# Mutating a minibinder against an Aspergillus enzyme

The target was a putative gamma-glutamylcyclotransferase from Aspergillus.

Target sequence: MQWKEGYPLDFKEALKTPSEAEISRLMSRFSQTPRFVYGALMLPTVLKHFVSMPQHAKVDMVPATLRGFKLYKIAEGGLPTIVRSKGETSEVEGMLIFGLDDEQRNSIFELESGGGLTEYTAVQVQVHQKDVVGRYRVKDTRSFDAGTFIWSDHTTHLLTAVATSSWDLDDFLAGQFYENIVKIQNRS

Starting binder: MTLEEFKQLIREVFDANEEILEEMIDDDDDDDDVEDDQEYLRWLFKFFVWGQKAIVLFKLRYEK

The two are predicted to dock like this:
Amino acid sequence: MQWKEGYPLDFKEALKTPSEAEISRLMSRFSQTPRFVYGALMLPTVLKHFVSMPQHAKVDMVPATLRGFKLYKIAEGGLPTIVRSKGETSEVEGMLIFGLDDEQRNSIFELESGGGLTEYTAVQVQVHQKDVVGRYRVKDTRSFDAGTFIWSDHTTHLLTAVATSSWDLDDFLAGQFYENIVKIQNRS
Amino acid sequence: MTLEEFKQLIREVFDANEEILEEMIDDDDDDDDVEDDQEYLRWLFKFFVWGQKAIVLFKLRYEK
């Protein structure tokens, strides 16, 4: 997933490719299974708001790719979900979040598990990292166990397939939810 | 009730609550209400997410 003009600065920073050292630090510091997100919670401002994290706090998140799943939209509202796919090239781009406590993970579960149509599942995600081998800079891929929410029903035909591997954030960023989060933050 | 009527009901509930919330945020001279506004906005987002799934469940009912 690449930065676009109009993205918030905190999301631009989160989209940067992490170093191998940064990844190793996150792994050694946090023992809880990280969460893979692919919707509005990819935005640090939105995540912090939803899980009651202070807005000045740094969110430990990095870009990640989930293979073997395909991105869909739920109903006309356009919210994303993902479905297991047999296609060898199917993938979903999202963010891997470290350092969530039990209450924060429960808040995400409560949001994502409603109605019995989606389920929490363990997956492996791929993270690109920068590494140095001798005098060369390299990009490498590292696998992580993660928790995420997937469409668990046989009703994929009621969803709208998405041609891209990432959810388009433009409408959400222009929408009232995001604007209201920012307004509330500006009063404090 | 038809699918379109159900979608409209969801839309009307969402729009009414969104208007109330926006007025609370814009008209606020009192810092004590920030936590309440945040909780209301979280609830409205949950309602939106759950509503999208409810539309799918409604469609399933009428596929028989």

All structures and binding effects here are model predictions, and experiments might show otherwise.

## D37W, L44I and F48Y

In the binder's second helix, D37 touched target I184 and paired with R187, while L44 and F48 met target F177. The mutations left predicted binding about level, and the starting design remained the template. Y48 hydrogen-bonded to the target's G77 backbone but left F177, and W37 replaced the salt bridge with packing. Gains and losses may have cancelled.

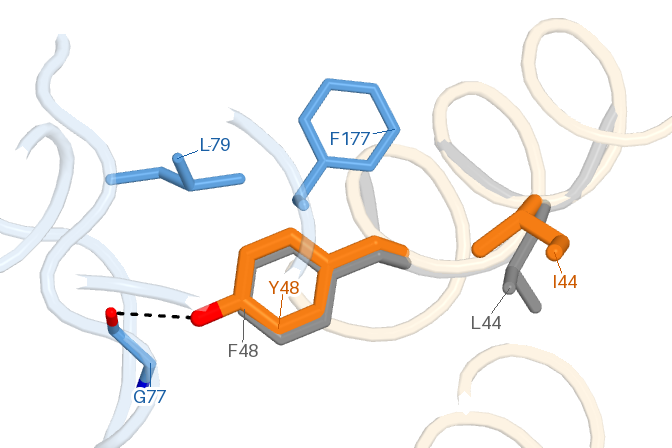
F48Y and L44I (old side chains gray, new ones orange) beside target G77, L79 and F177 (blue). Here and below, any dashes link polar atoms that lie close in one sampled model; a bond that most other predictions lack is treated as absent in the text.

## E18S, I25M and F45L

First-helix E18 and I25 contacted target N180 and its neighbors, while second-helix F45 nestled among target F50, L111, F172 and F177. By the model, this mutant was less likely to bind. S18 and M25 kept their partners, but L45 lost target F172, suggesting that leucine underfilled the aromatic pocket.

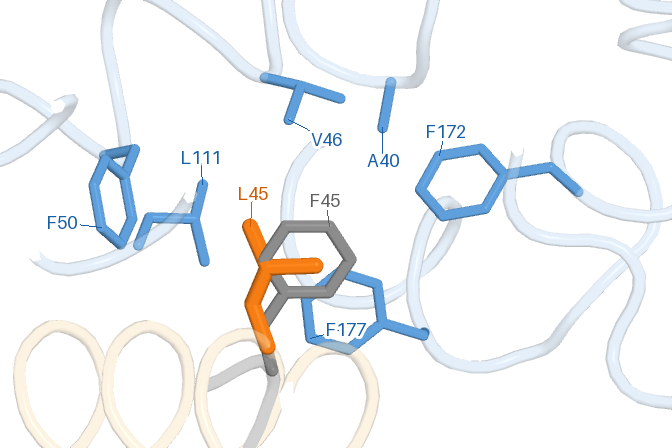
F45L among target F50, L111, F172 and F177.

## D26A and D28L

D26 in the first helix and D28 in the loop formed salt bridges with target K183 and R187. Predicted binding hardly moved, and the template stood. Neither replacement held a steady contact, so these bridges appeared dispensable.

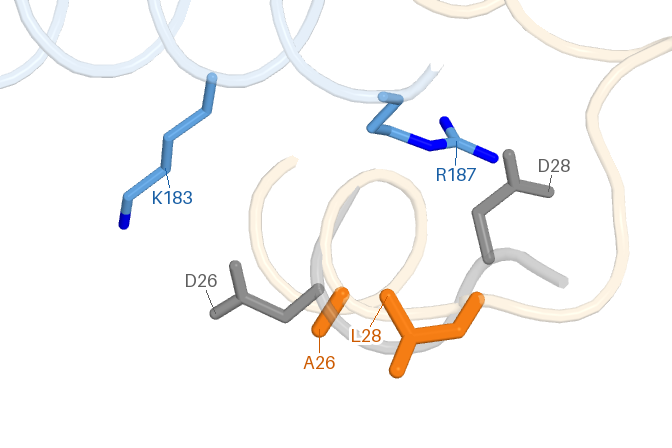
D26A and D28L near target K183 and R187.

## E18Q and Q38A

Binder E18 touched target Q176 and hydrogen-bonded to N180, and second-helix Q38 lay against target H49 and I184. The pair was predicted to boost binding and entered the template. Both new residues only grazed the target, although binder V34 reached target R187. The contacts did not readily explain the gain.

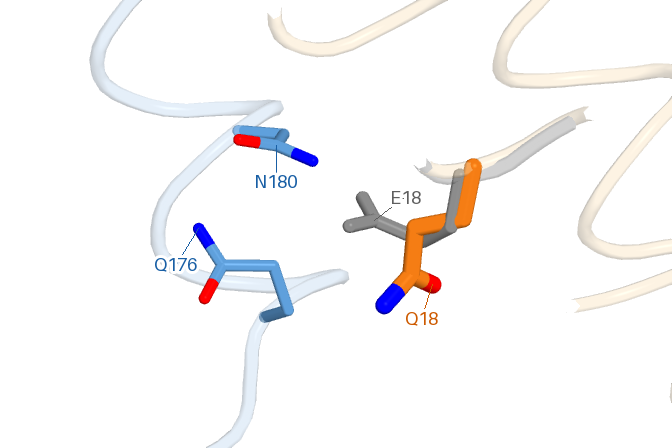
E18Q beside target Q176 and N180.

## K46F and Q52L

On the second helix, K46 paired with target E110, and Q52 hydrogen-bonded to the target's G77 backbone. The mutations were predicted to diminish binding greatly. Both new side chains still packed against the target, but neither could supply the polar bond, a likely cost. Binder F45 also lost target F172.

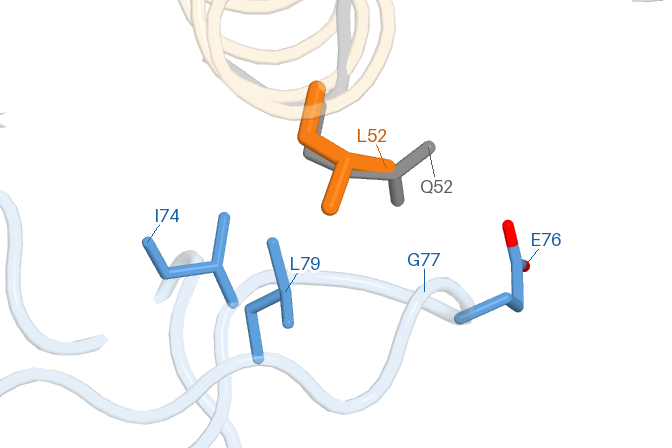
Q52L with target I74, E76, G77 and L79.

## V56F and K59A

Farther along that helix, V56 touched target L117, W151 and L158, and K59 paired with target E76. Predicted binding was essentially unchanged, so neither mutation was kept. F56 additionally reached target L159, perhaps offsetting the lost salt bridge.

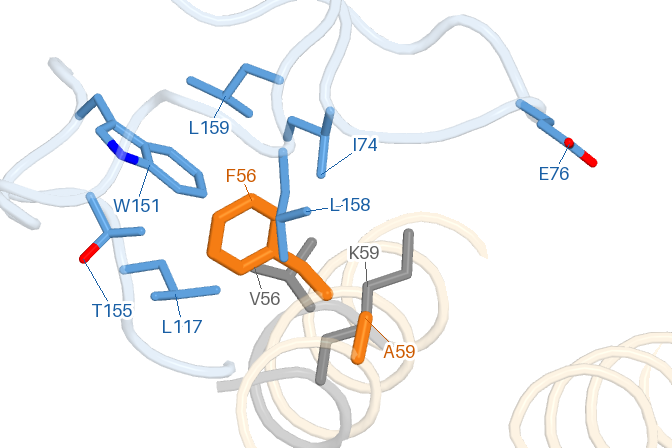
V56F and K59A near target E76, L117, W151, L158 and L159.

## D28I and L41E

Loop residue D28 had no stable partner in this template, while second-helix L41 contacted target H49, F177, N180, I181 and I184. The model rated the mutant more likely to bind, and it became the template. E41 hydrogen-bonded to target H49 while still packing against I181 and I184. Glutamate may have suited this partly polar site, though I28, still without a partner, could have contributed indirectly.

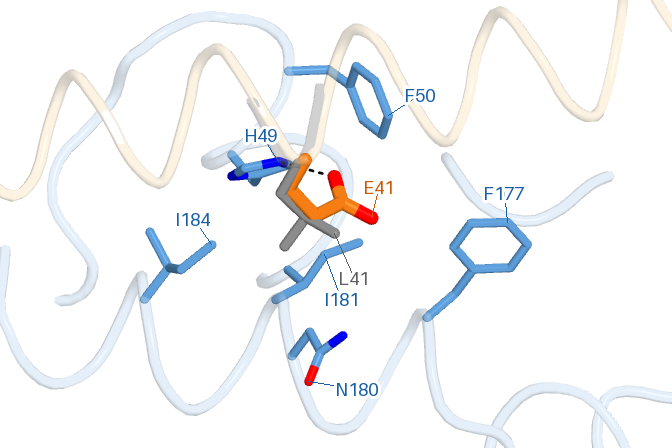
L41E among target H49, F177, N180, I181 and I184.

## V34L, W50L and L57I

In the second helix, V34 touched target R187, W50 covered target G114 and G115, and L57 met target L117. A steep fall in predicted binding followed. I57 kept its partner, but L34 disengaged and L50 only brushed G114. Leucine probably could not replace a broad ring lying against exposed glycine backbone, although W50L was not tested alone.

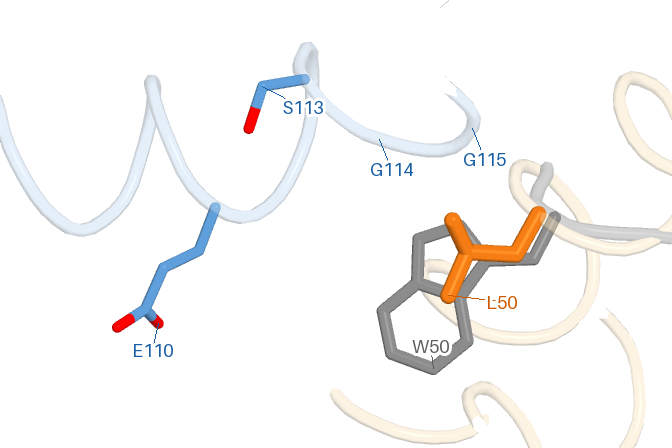
W50L beside target E110, S113, G114 and G115.

## F48Y and E63G

Binder F48 rested on target G77, L79 and F177, whereas E63, near the binder's C-terminus, had no lasting contact. This mutant was far less likely to bind, by the model. Y48 again bonded to the G77 backbone, but binder K7, F14 and Q18 lost contacts. Since an earlier mutant had tolerated F48Y, helix weakening by glycine or the changed surroundings may have been responsible.

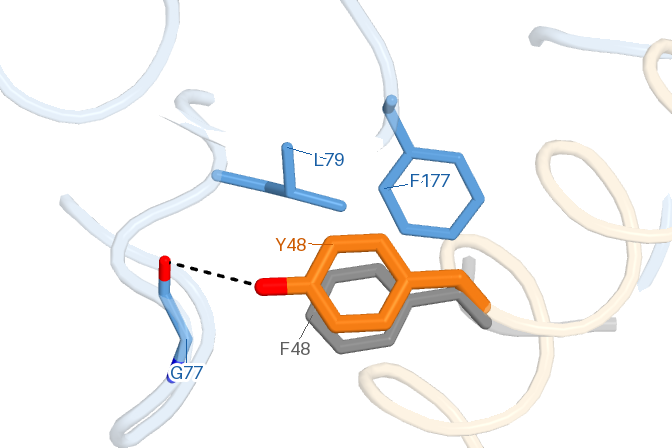
F48Y with target G77, L79 and F177.

## Q18E, E22D and D37A

First-helix Q18 and E22 contacted target Q176, and second-helix D37 paired with target R187. Together the mutations were predicted to boost binding, and all were carried forward. The restored E18 regained its hydrogen bond to target N180, D22 made only glancing contact, and A37 retained packing against target I184. That bond and alanine's preference for helices may have outweighed the salt bridges lost by binder positions 26 and 37.

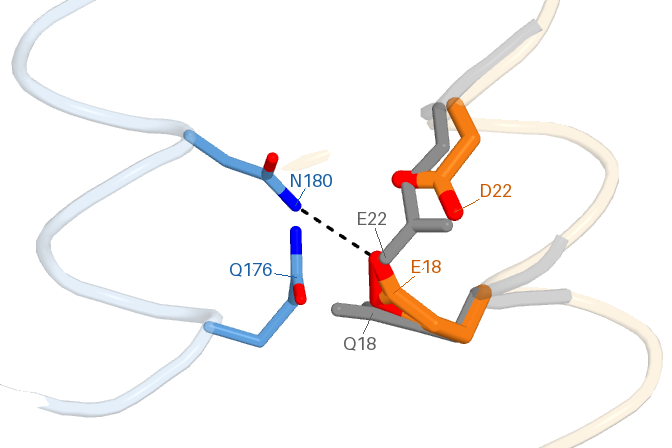
Q18E and E22D beside target Q176 and N180.

## F45Y and K53V

Binder F45 occupied the aromatic pocket, while K53, two turns along, hydrogen-bonded to target T118 and the backbone of E112, G114 and G116. The model predicted sharply diminished binding. Y45 kept its pocket partners, but V53 touched only target L117. Losing the lysine's ammonium group, well suited to backbone carbonyls, was the likelier cause, though burying a tyrosine hydroxyl could also have hurt.

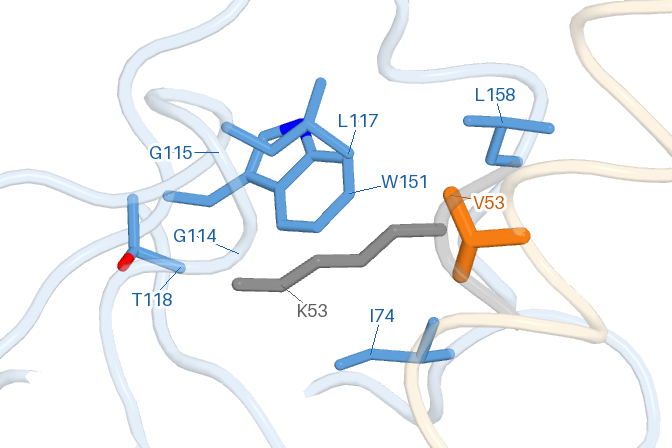
K53V near target G114, G115, L117 and T118.

## F14L and V56I

First-helix F14 leaned on target F177, and binder V56 occupied the patch around target W151. The mutant was about as likely to bind, by the model, and was not adopted. L14 scarcely reached F177, while I56 preserved valine's contacts, suggesting some latitude in hydrophobic size.

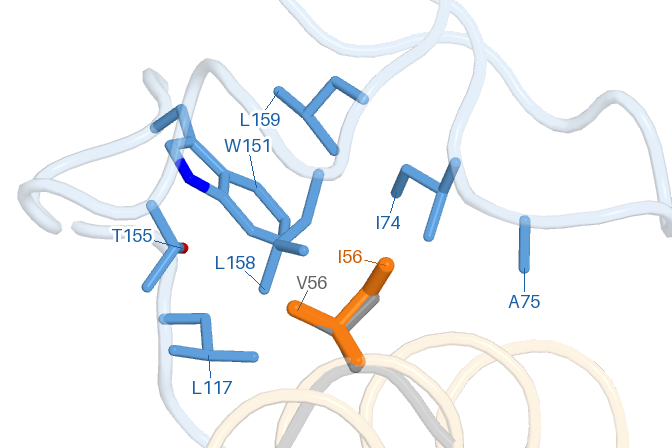
V56I among target L117, W151 and L158.

## K7R, I25V and E41R

In the first helix, K7 paired with target E76 and I25 met target N180, K183 and I184; in the second, E41 bonded to target H49. Predicted binding dropped markedly. R7 kept the salt bridge, but V25 lost N180, and R41 packed without the H49 hydrogen bond. Binder Q52 also lost its backbone bond. The charge reversal at 41 was a plausible, unproven cause.

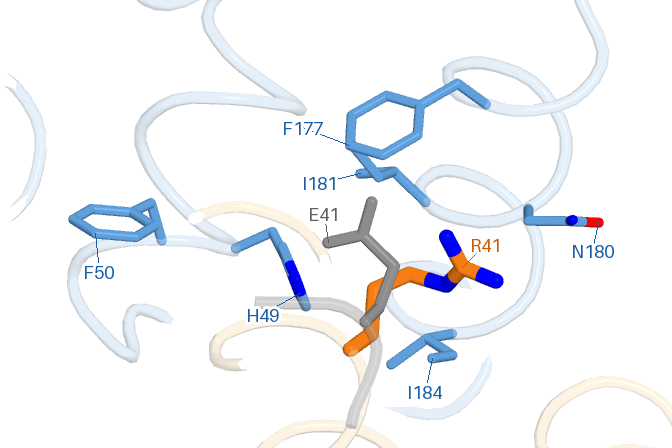
E41R among target H49, N180, I181 and I184.

## Q52P and V56E

Binder Q52 held the target's G77 backbone, and binder V56 faced target L117, W151 and L158. The mutant was much less likely to bind, by the model, which could not place it reliably. Proline may have disrupted the helix, and glutamate would have brought charge to a hydrophobic patch.

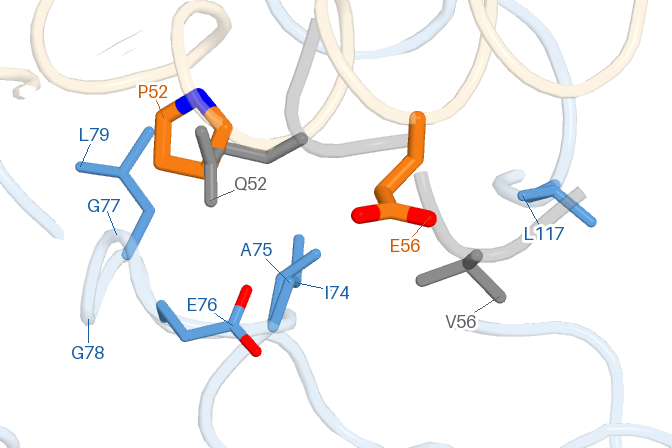
Q52P and V56E, overlaid on the template's pose, near target A75, G77, L79 and L117.

## F14Y, L44I and E63D

Binder F14 contacted target F177, which binder L44 only skimmed, and binder E63 lightly touched target H157 and L158. Predicted binding stayed much the same, and the template was retained. The replacements made similar contacts, as might be expected of conservative changes.

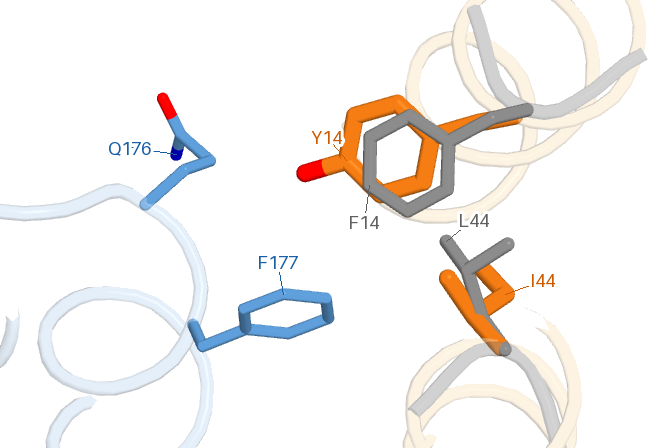
F14Y and L44I beside target Q176 and F177.

## V34D, R42N and Q52K

Along the second helix, V34 met target R187, R42 hydrogen-bonded to target S52 and the H49 backbone, and Q52 bonded to target G77. The combination was predicted to diminish binding severely. No trustworthy arrangement of the complex emerged, so loss of those hydrogen bonds remained a conjecture.

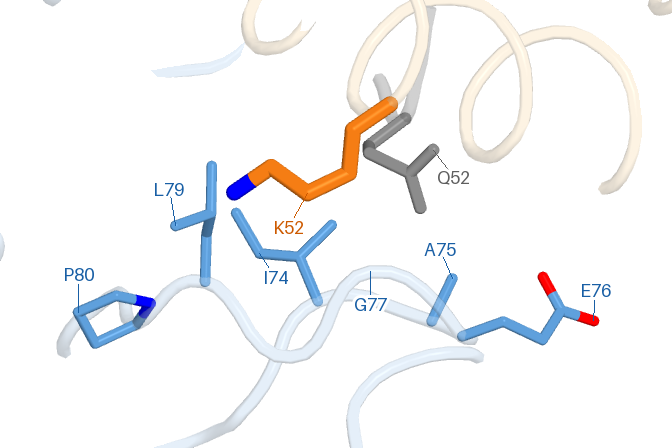
Q52K near target A75, E76, G77 and L79.

## The resulting design and the target's preferences

The best design carried E22D, D28I, D37A, Q38A and L41E, with position 18 back at glutamate. By the model, it was far more likely to bind than the starting binder, and its interface was predicted with confidence.

Final binder: MTLEEFKQLIREVFDANEEILDEMIDDIDDDDDVEDAAEYERWLFKFFVWGQKAIVLFKLRYEK

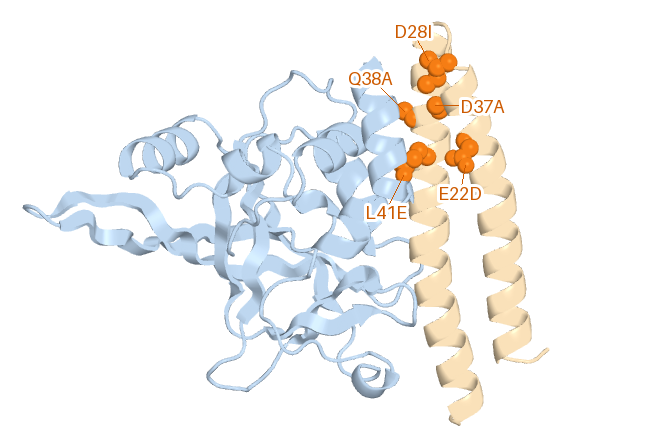
The final complex, with the target pale blue, the binder pale orange and side chains that differ from the start as orange spheres.

The predictions favored an interface carried mainly by the binder's second helix, with phenylalanine at 45 in the aromatic pocket, tryptophan at 50 over the target's glycine loop, and a hydrophobic residue at 56. Among these sat specific polar groups: E41 and R42 toward target H49, Q52 toward the target's G77 backbone, and K53 toward the backbone around target G114. Because mutations always came in groups, these individual roles were inferred.

The model tolerated small residues at binder positions 37 and 38, several hydrophobic sizes at 56, and loss of salt bridges to target K183 and R187. It disfavored mutants that shrank F45 or W50, replaced R42, Q52 or K53, reversed the charge at 41, put charge at 56, or introduced proline or glycine into the second helix.